Target, quinol monooxygenase: MSDSVVAVVTFRPLPGRGPEVVELLAPIIAGVHEEPGCLLYALNEASDGSFWFVEKWATAADAERHSRSSPALPVLAERLSPLLEGVPVIVQGVAHPLGDPVKGAL

Starting minibinder: MDELIEEVKELIREFFRAQGLPVDEAEVERIAEEIEEEADEEDEDEEAIKRALLRLIRKAENYYQTFLYAFIADELKRR

Computed backbone of the complex, before any changes:
């Protein structure tokens, strides 16, 4: 049986460009939420101005389809990436839901 | 052009190091060759490389490729 896939993508907007990043991402995120198997695609902001997505996909196949074919990815590369400082960091893996089945799972 | 491609290779290495991934020199060479081949037989100056990267972004098959190509293109623009 396929396990869900989780990912965290961390990035930092150029100084002062955080609000532009949020505005750009709003319609993109809404579109990703409609993709098959998207269980979570959530933008977060740290106090130091960095951002991260937390993602959950129902199956490895759904995550792979998003990574390979999502129309959001060229848009992120063409419009988001120029607003960023440095290298985005991508961590993708399989969840280990432990403890309470609600609190211990994404 | 040799200096430009060496810079591209260093950016590829930087990308992998930032991810916490091992830097595989054979893969660095393969990716650099892919970028050069996408630039076709034009002069492989900085602008040709940037255009090639934009085309590669549209063909990318995963997050790493997408953001790798974008990172390189943005860094070359800034130098």

All structures and binding outcomes here are computational predictions, and none has been measured.

## Mutant 1: p.Glu61Leu

The substitution p.Glu61Leu is predicted to be neutral, so the starting design remains the current lead. Binder Glu61 sits in a loop and only grazes target Ser67 and Arg68, as does the leucine. The charge at this peripheral position seems to contribute little.

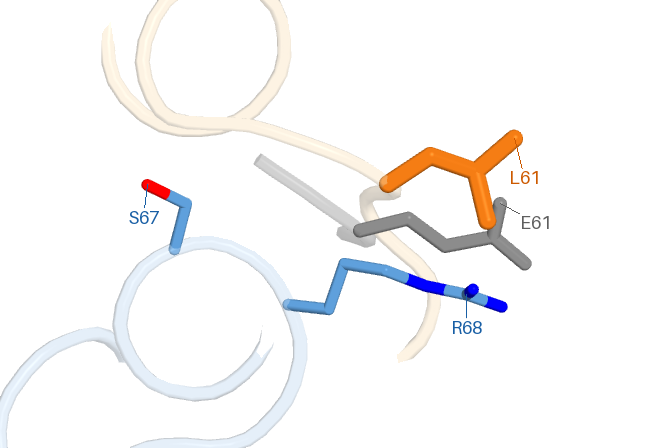
Close-up of p.Glu61Leu near target Ser67 and Arg68, with the old side chain gray, the new one orange and target residues blue. The close-ups each come from a single predicted structure, whose polar contacts are dashed; the text goes by what most predictions agree on, which may be fewer bonds.

## Mutant 2: p.Phe15Tyr + p.Asn62Met + p.Phe71Tyr

This combination comes out behind in the prediction and is dropped. In the current lead, binder Phe15 (helix 1) and Phe71 (helix 4) both rest on target Val87, while loop residue Asn62 brushes target Ser67. The mutant cannot be placed reliably. Added hydroxyls may suit the nonpolar valine poorly, but the methionine could also be responsible.

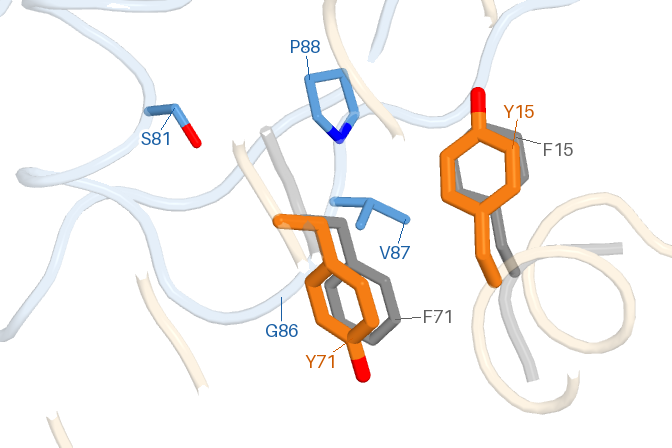
Close-up of p.Phe71Tyr and p.Phe15Tyr with target Ser81, Gly86, Val87 and Pro88.

## Mutant 3: p.Ile57Glu

The prediction for p.Ile57Glu is deleterious, and isoleucine stays. From binder helix 3, Ile57 lies against target Pro74 and Ala77. The glutamate's placement is uncertain, but it plausibly swaps hydrophobic packing for an unpaired charge, close to the acidic target Glu78.

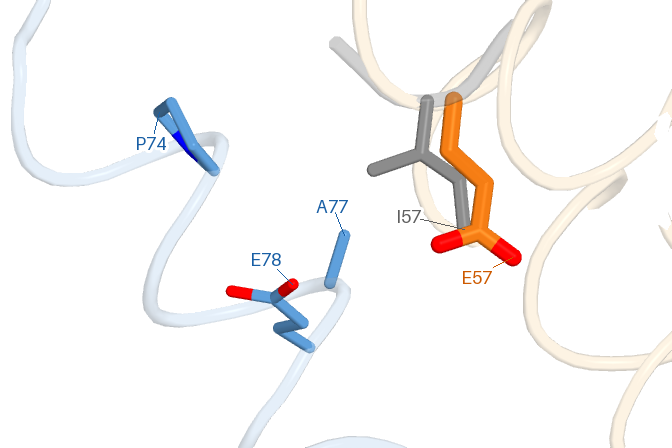
Close-up of p.Ile57Glu with target Pro74, Ala77 and Glu78.

## Mutant 4: p.Phe15Ile + p.Gln19Asn + p.Asp74His

Together these substitutions are predicted to be deleterious, and none is kept. Each alters an existing contact: binder Phe15 covers target Val87, Gln19 hydrogen-bonds to the backbone of target Pro88 and Ile90, and Asp74 hydrogen-bonds to target Ser81 while touching Pro82. Without a dependable model of the new complex, the loss cannot be traced to any one of them.

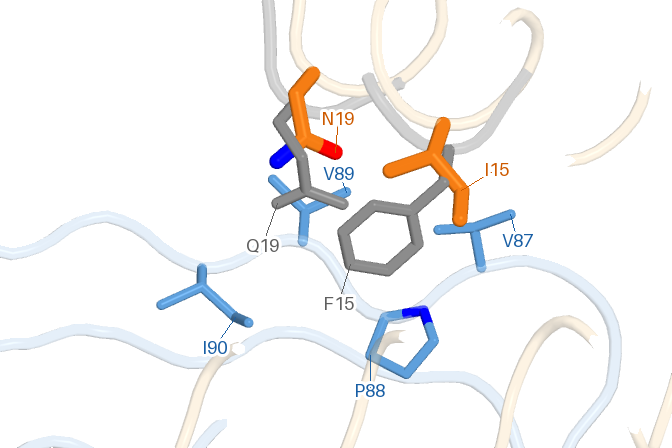
Close-up of p.Gln19Asn and p.Phe15Ile, laid onto the earlier design's pose, with target Val87 to Ile90.

## Mutant 5: p.Gln19Phe + p.Ile57Tyr + p.Arg58Lys

The prediction puts this mutant behind the current lead, which stands. Its binding arrangement is unresolved. Phenylalanine has no polar group to reproduce the bonds from binder Gln19 to the target backbone, a likely cost. Tyrosine also adds bulk where binder Ile57 meets target Pro74 and Ala77, and lysine may alter the salt bridge from binder Arg58 to target Glu78.

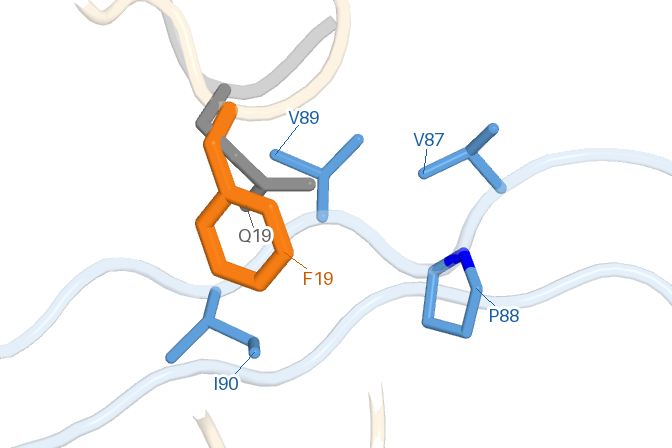
Close-up of p.Gln19Phe, laid onto the earlier design's pose, with target Val87 to Ile90.

## Mutant 6: p.Ala18Leu + p.Gln19Asn + p.Phe71His

This set is predicted to be deleterious and is discarded. Binder Ala18 and Phe71 both contact target Val87, next to the backbone that binder Gln19 engages. No trustworthy pose emerges. Leucine might crowd a space that fits alanine, but the shorter amide and the more polar ring arrive with it, so the cause stays open.

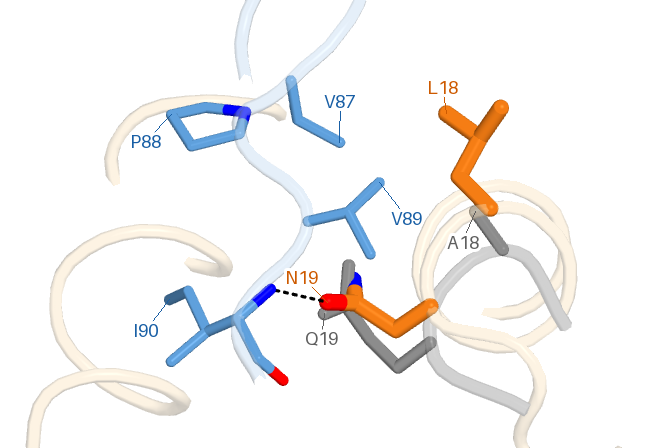
Close-up of p.Gln19Asn and p.Ala18Leu with target Val87 to Ile90.

## Mutant 7: p.Glu61Tyr

With p.Glu61Tyr the design comes out level in the prediction, and the current lead is unchanged. The binder's glutamate only skims target Ser67 and Arg68, and the tyrosine's contacts cannot be assigned with confidence. As with leucine, the result suggests a tolerant position at the rim.

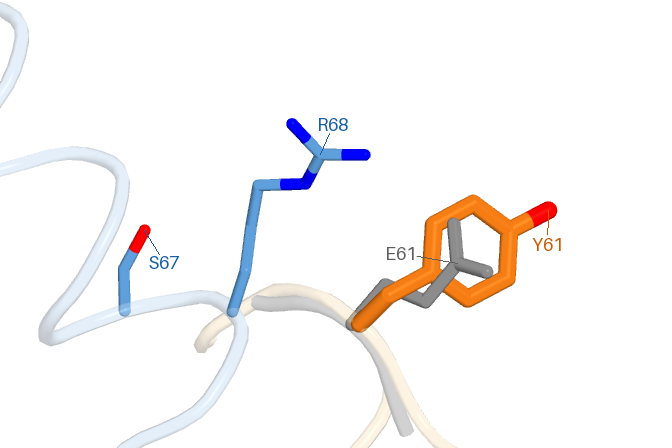
Close-up of p.Glu61Tyr near target Ser67 and Arg68.

## Mutant 8: p.Phe71Asp

On its own, p.Phe71Asp comes out behind in the prediction and is not retained. The ring of binder Phe71 lies over Gly86 and Val87 in a target loop. The mutant gives no reliable pose, but aspartate probably covers this patch poorly, and its charge would be costly to shield from water.

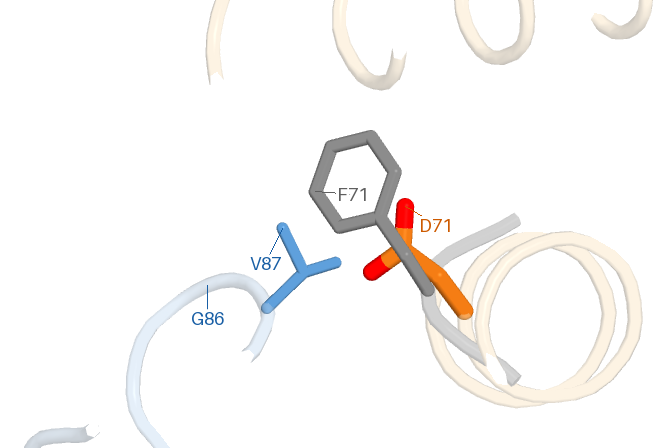
Close-up of p.Phe71Asp with target Gly86 and Val87.

## Mutant 9: p.Met1Ser + p.Ala18Asn + p.Tyr64Pro

These substitutions are jointly predicted to be deleterious and are set aside. Binder Met1 has no stable contact, Ala18 touches target Val87, and Tyr64 both packs against target Ile90 and hydrogen-bonds to its backbone. The new contacts are uncertain. Proline is a reasonable suspect, since it removes the tyrosine's ring and hydroxyl and could distort helix 4, though a polar asparagine beside the valine may also matter.

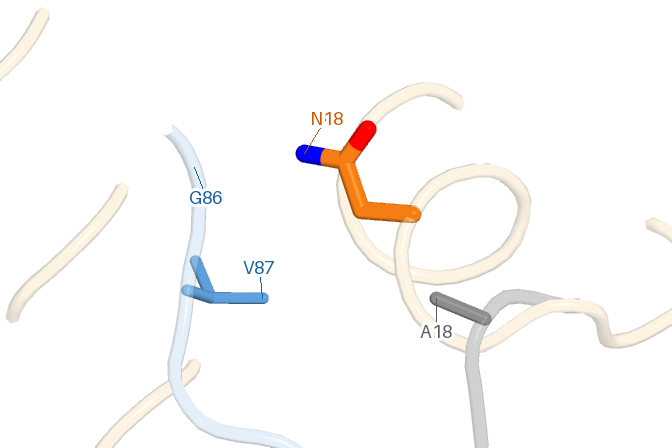
Close-up of p.Ala18Asn with target Gly86 and Val87.

## Mutant 10: p.Glu61Gln

A neutral outcome is predicted for p.Glu61Gln, so glutamate stays. The glutamine turns a glancing contact into a hydrogen bond with target Arg68, while binder Thr66 loses its packing against target Leu73. The two may offset each other, or an exposed bond may simply be worth little.

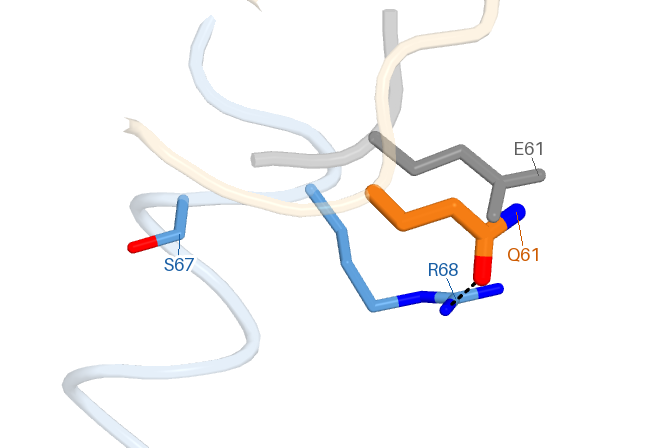
Close-up of p.Glu61Gln with target Ser67 and Arg68.

## Mutant 11: p.Tyr63Glu

The substitution p.Tyr63Glu comes out ahead in the prediction and becomes the current lead. In binder helix 4, Tyr63 packs against target Val9, Glu55, His66, Leu73 and Ile90, and hydrogen-bonds to Glu55 and His66. The glutamate keeps only the Leu73 and Ile90 packing, but the residue now makes backbone hydrogen bonds with target Ser67. Elsewhere, binder Phe67 reaches target Leu76, and binder Arg78 bonds to the backbone of target Pro82.

Removing the bulky ring may let the helix settle better along its length. That could outweigh the new carboxylate's proximity to target Glu55, which would ordinarily be unfavorable.

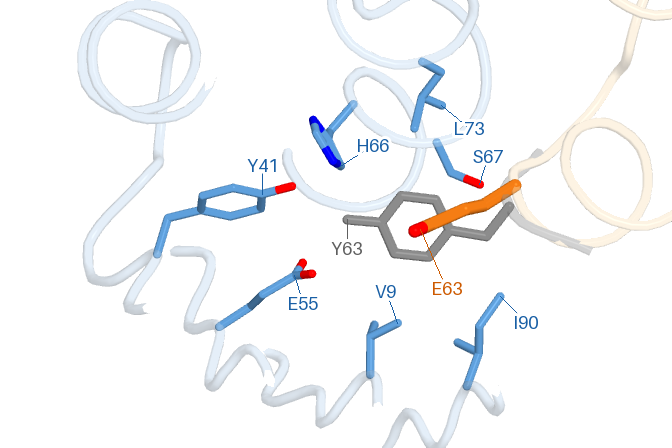
Close-up of p.Tyr63Glu with target residues including Glu55, His66, Ser67, Leu73 and Ile90.

## Mutant 12: p.Gln19Asn + p.Phe71His + p.Asp74Ala

This combination is predicted to be beneficial, and all of it is carried forward. Binder Asn19 preserves the bonds to the backbone of target Pro88 and Ile90 and adds packing against Val89. Binder His71 stays on target Val87 but leaves Gly86. Binder Ala74 gives up the hydrogen bond to target Ser81 while still nestling against Ser81 and Pro82. Binder Glu14 and Ala18 pick up contact with target Val87, and Leu54 with target Glu78, although Ile57 slips off target Ala77.

Smaller side chains may allow a closer fit, but no substitution is isolated. Asn19 and His71 also appear together in mutant 6, so their predicted effect seems to depend on the surrounding sequence.

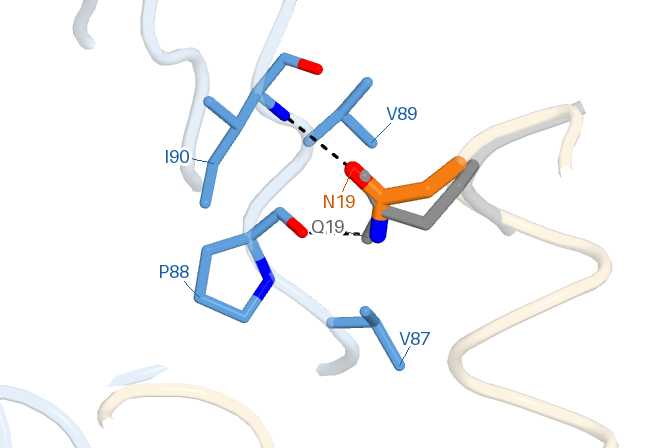
Close-up of p.Gln19Asn with target Val87 to Ile90.

## Mutant 13: p.Ala60Ile

The prediction leaves p.Ala60Ile far behind, and alanine is retained. Binder Ala60, in the loop before helix 4, makes only faint contact with target Arg68, which does not explain so large a loss. The mutant has no credible pose. A branched side chain may clash with the target or strain the loop.

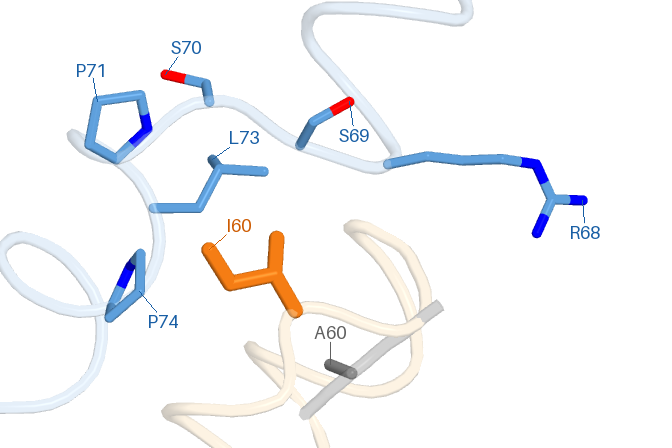
Close-up of p.Ala60Ile with target Arg68 to Pro71, Leu73 and Pro74.

## Mutant 14: p.Ala73Trp

A beneficial effect is predicted for p.Ala73Trp, making this the current lead. Binder Ala73, on helix 4, has no lasting contact with the target, whereas the tryptophan reaches target Glu78 and Pro82. Binder Phe67 also gains contact with target Ile90. The broad indole probably extends the interface, as aromatic rings pack well against proline and the aliphatic part of glutamate.

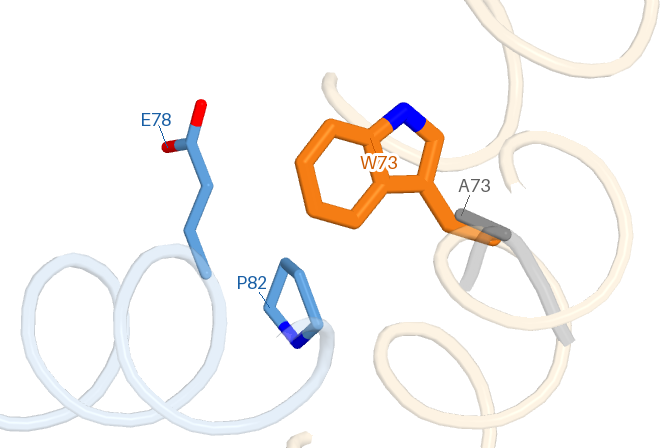
Close-up of p.Ala73Trp with target Glu78 and Pro82.

## Mutant 15: p.Ala18Tyr + p.Asn62Gln + p.Ala74Gln

This mutant is predicted to be strongly deleterious and is rejected. Binder Ala18 sits against target Val87 and Ala74 against target Ser81 and Pro82, while Asn62 only brushes target Ser67. The new complex cannot be modelled with confidence. Enlarging both alanines could wedge the surfaces apart, although the individual effects are not separable.

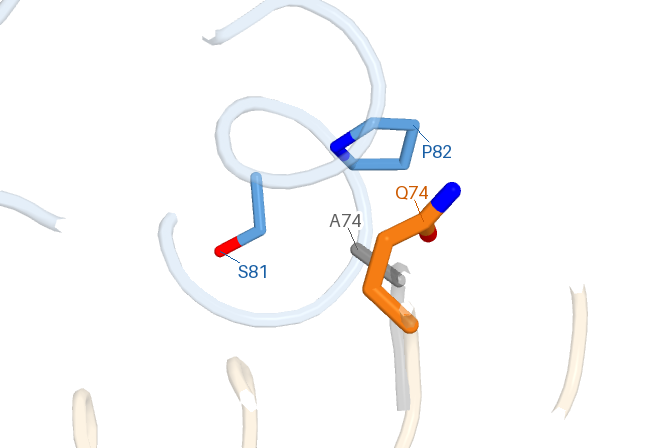
Close-up of p.Ala74Gln with target Ser81 and Pro82.

## Mutant 16: p.Asn19Asp

The substitution p.Asn19Asp comes out behind in the prediction, so asparagine stays. The bonds to the backbone of target Pro88 and Ile90 disappear, leaving only slight contact with Val89 and Ile90, and binder Phe67 loses target Ile90. Aspartate has nearly the shape of asparagine but is charged and lacks the amide NH2. This suggests that the target backbone needs a neutral partner able to donate a hydrogen bond.

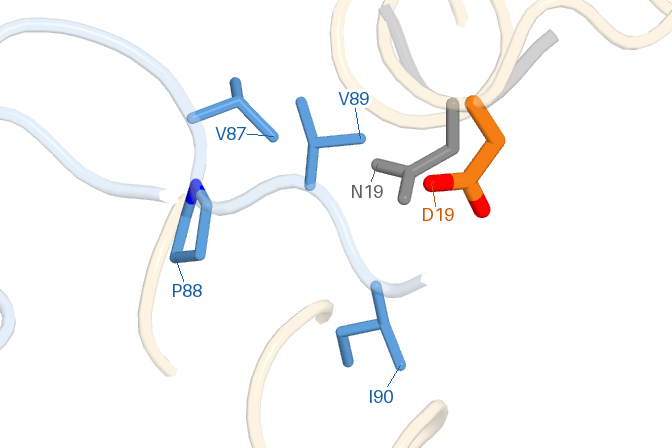
Close-up of p.Asn19Asp with target Val87 to Ile90.

## Mutant 17: p.Arg78Gln

The prediction is neutral for p.Arg78Gln, which is not adopted. Near the end of helix 4, binder Arg78 hydrogen-bonds to the backbone of target Pro82 and Leu84. Glutamine keeps only the Pro82 bond, so neither the positive charge nor the Leu84 bond appears essential.

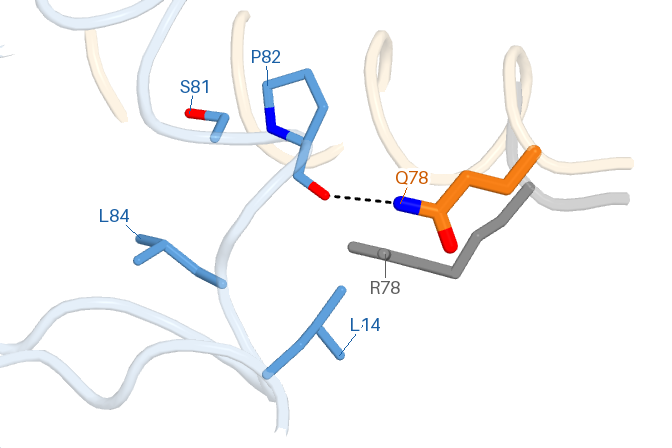
Close-up of p.Arg78Gln with target Leu14, Ser81, Pro82 and Leu84.

## Mutant 18: p.Glu34Arg + p.Leu53Ala + p.Lys77Leu

This set comes out ahead in the prediction and is kept. Binder positions 34 (helix 2) and 53 (helix 3) have no persistent target contact before or after, and Leu77 skims target Pro82 just as the lysine does. Packing on target Ile90 shifts from binder Phe67 to Glu63. The contacts do not explain the gain, which may reflect changes within the binder itself.

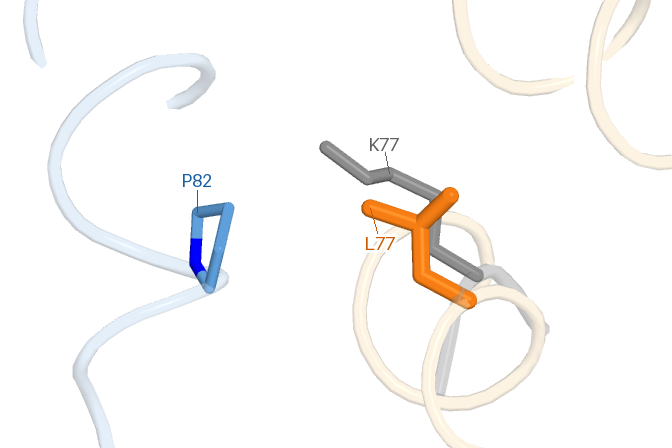
Close-up of p.Lys77Leu near target Pro82.

## Final design

Mutant 18 is the best design overall, carrying the substitutions of mutants 11, 12 and 14 as well as its own. It comes out far ahead of the starting design in the prediction, with a confidently modelled interface.

Final minibinder: MDELIEEVKELIREFFRANGLPVDEAEVERIAERIEEEADEEDEDEEAIKRAALRLIRKAENEYQTFLYAHIWAELLRR

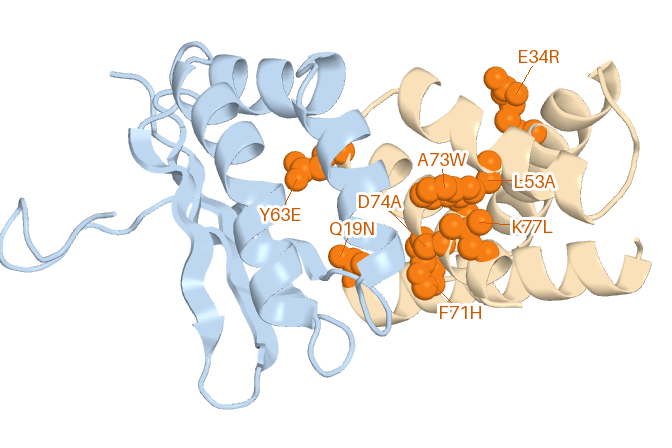
The whole final complex, with the target pale blue, the binder pale orange and side chains that differ from the start as orange spheres.

## What the predictions favor

Along target Val87 to Ile90, the predictions favor nonpolar packing combined with backbone hydrogen bonds. Binder Phe15, Ala18 and His71 gather around Val87, Phe67 meets Pro88, and Tyr64 engages Ile90. A neutral amide suits binder position 19, while aspartate is disfavored at both 19 and 71.

Along the target helix from Leu73 to Pro82, they favor largely hydrophobic cover from binder Ile57, Phe67, Ala70 and Ala74, extended by a large aromatic at 73. Binder Arg58 pairs with target Glu78, and either arginine or glutamine at binder position 78 can bond to the target backbone. Glutamate at 57 is best avoided.

Near target Ser67, glutamate is favored over tyrosine at binder position 63, possibly because it lets the backbones meet. Binder position 61 tolerates varied side chains, but 60 is best kept small, given the large predicted penalty for isoleucine. Larger residues at 18 and 74 and proline at 64 also warrant caution, though that evidence comes only from combined substitutions.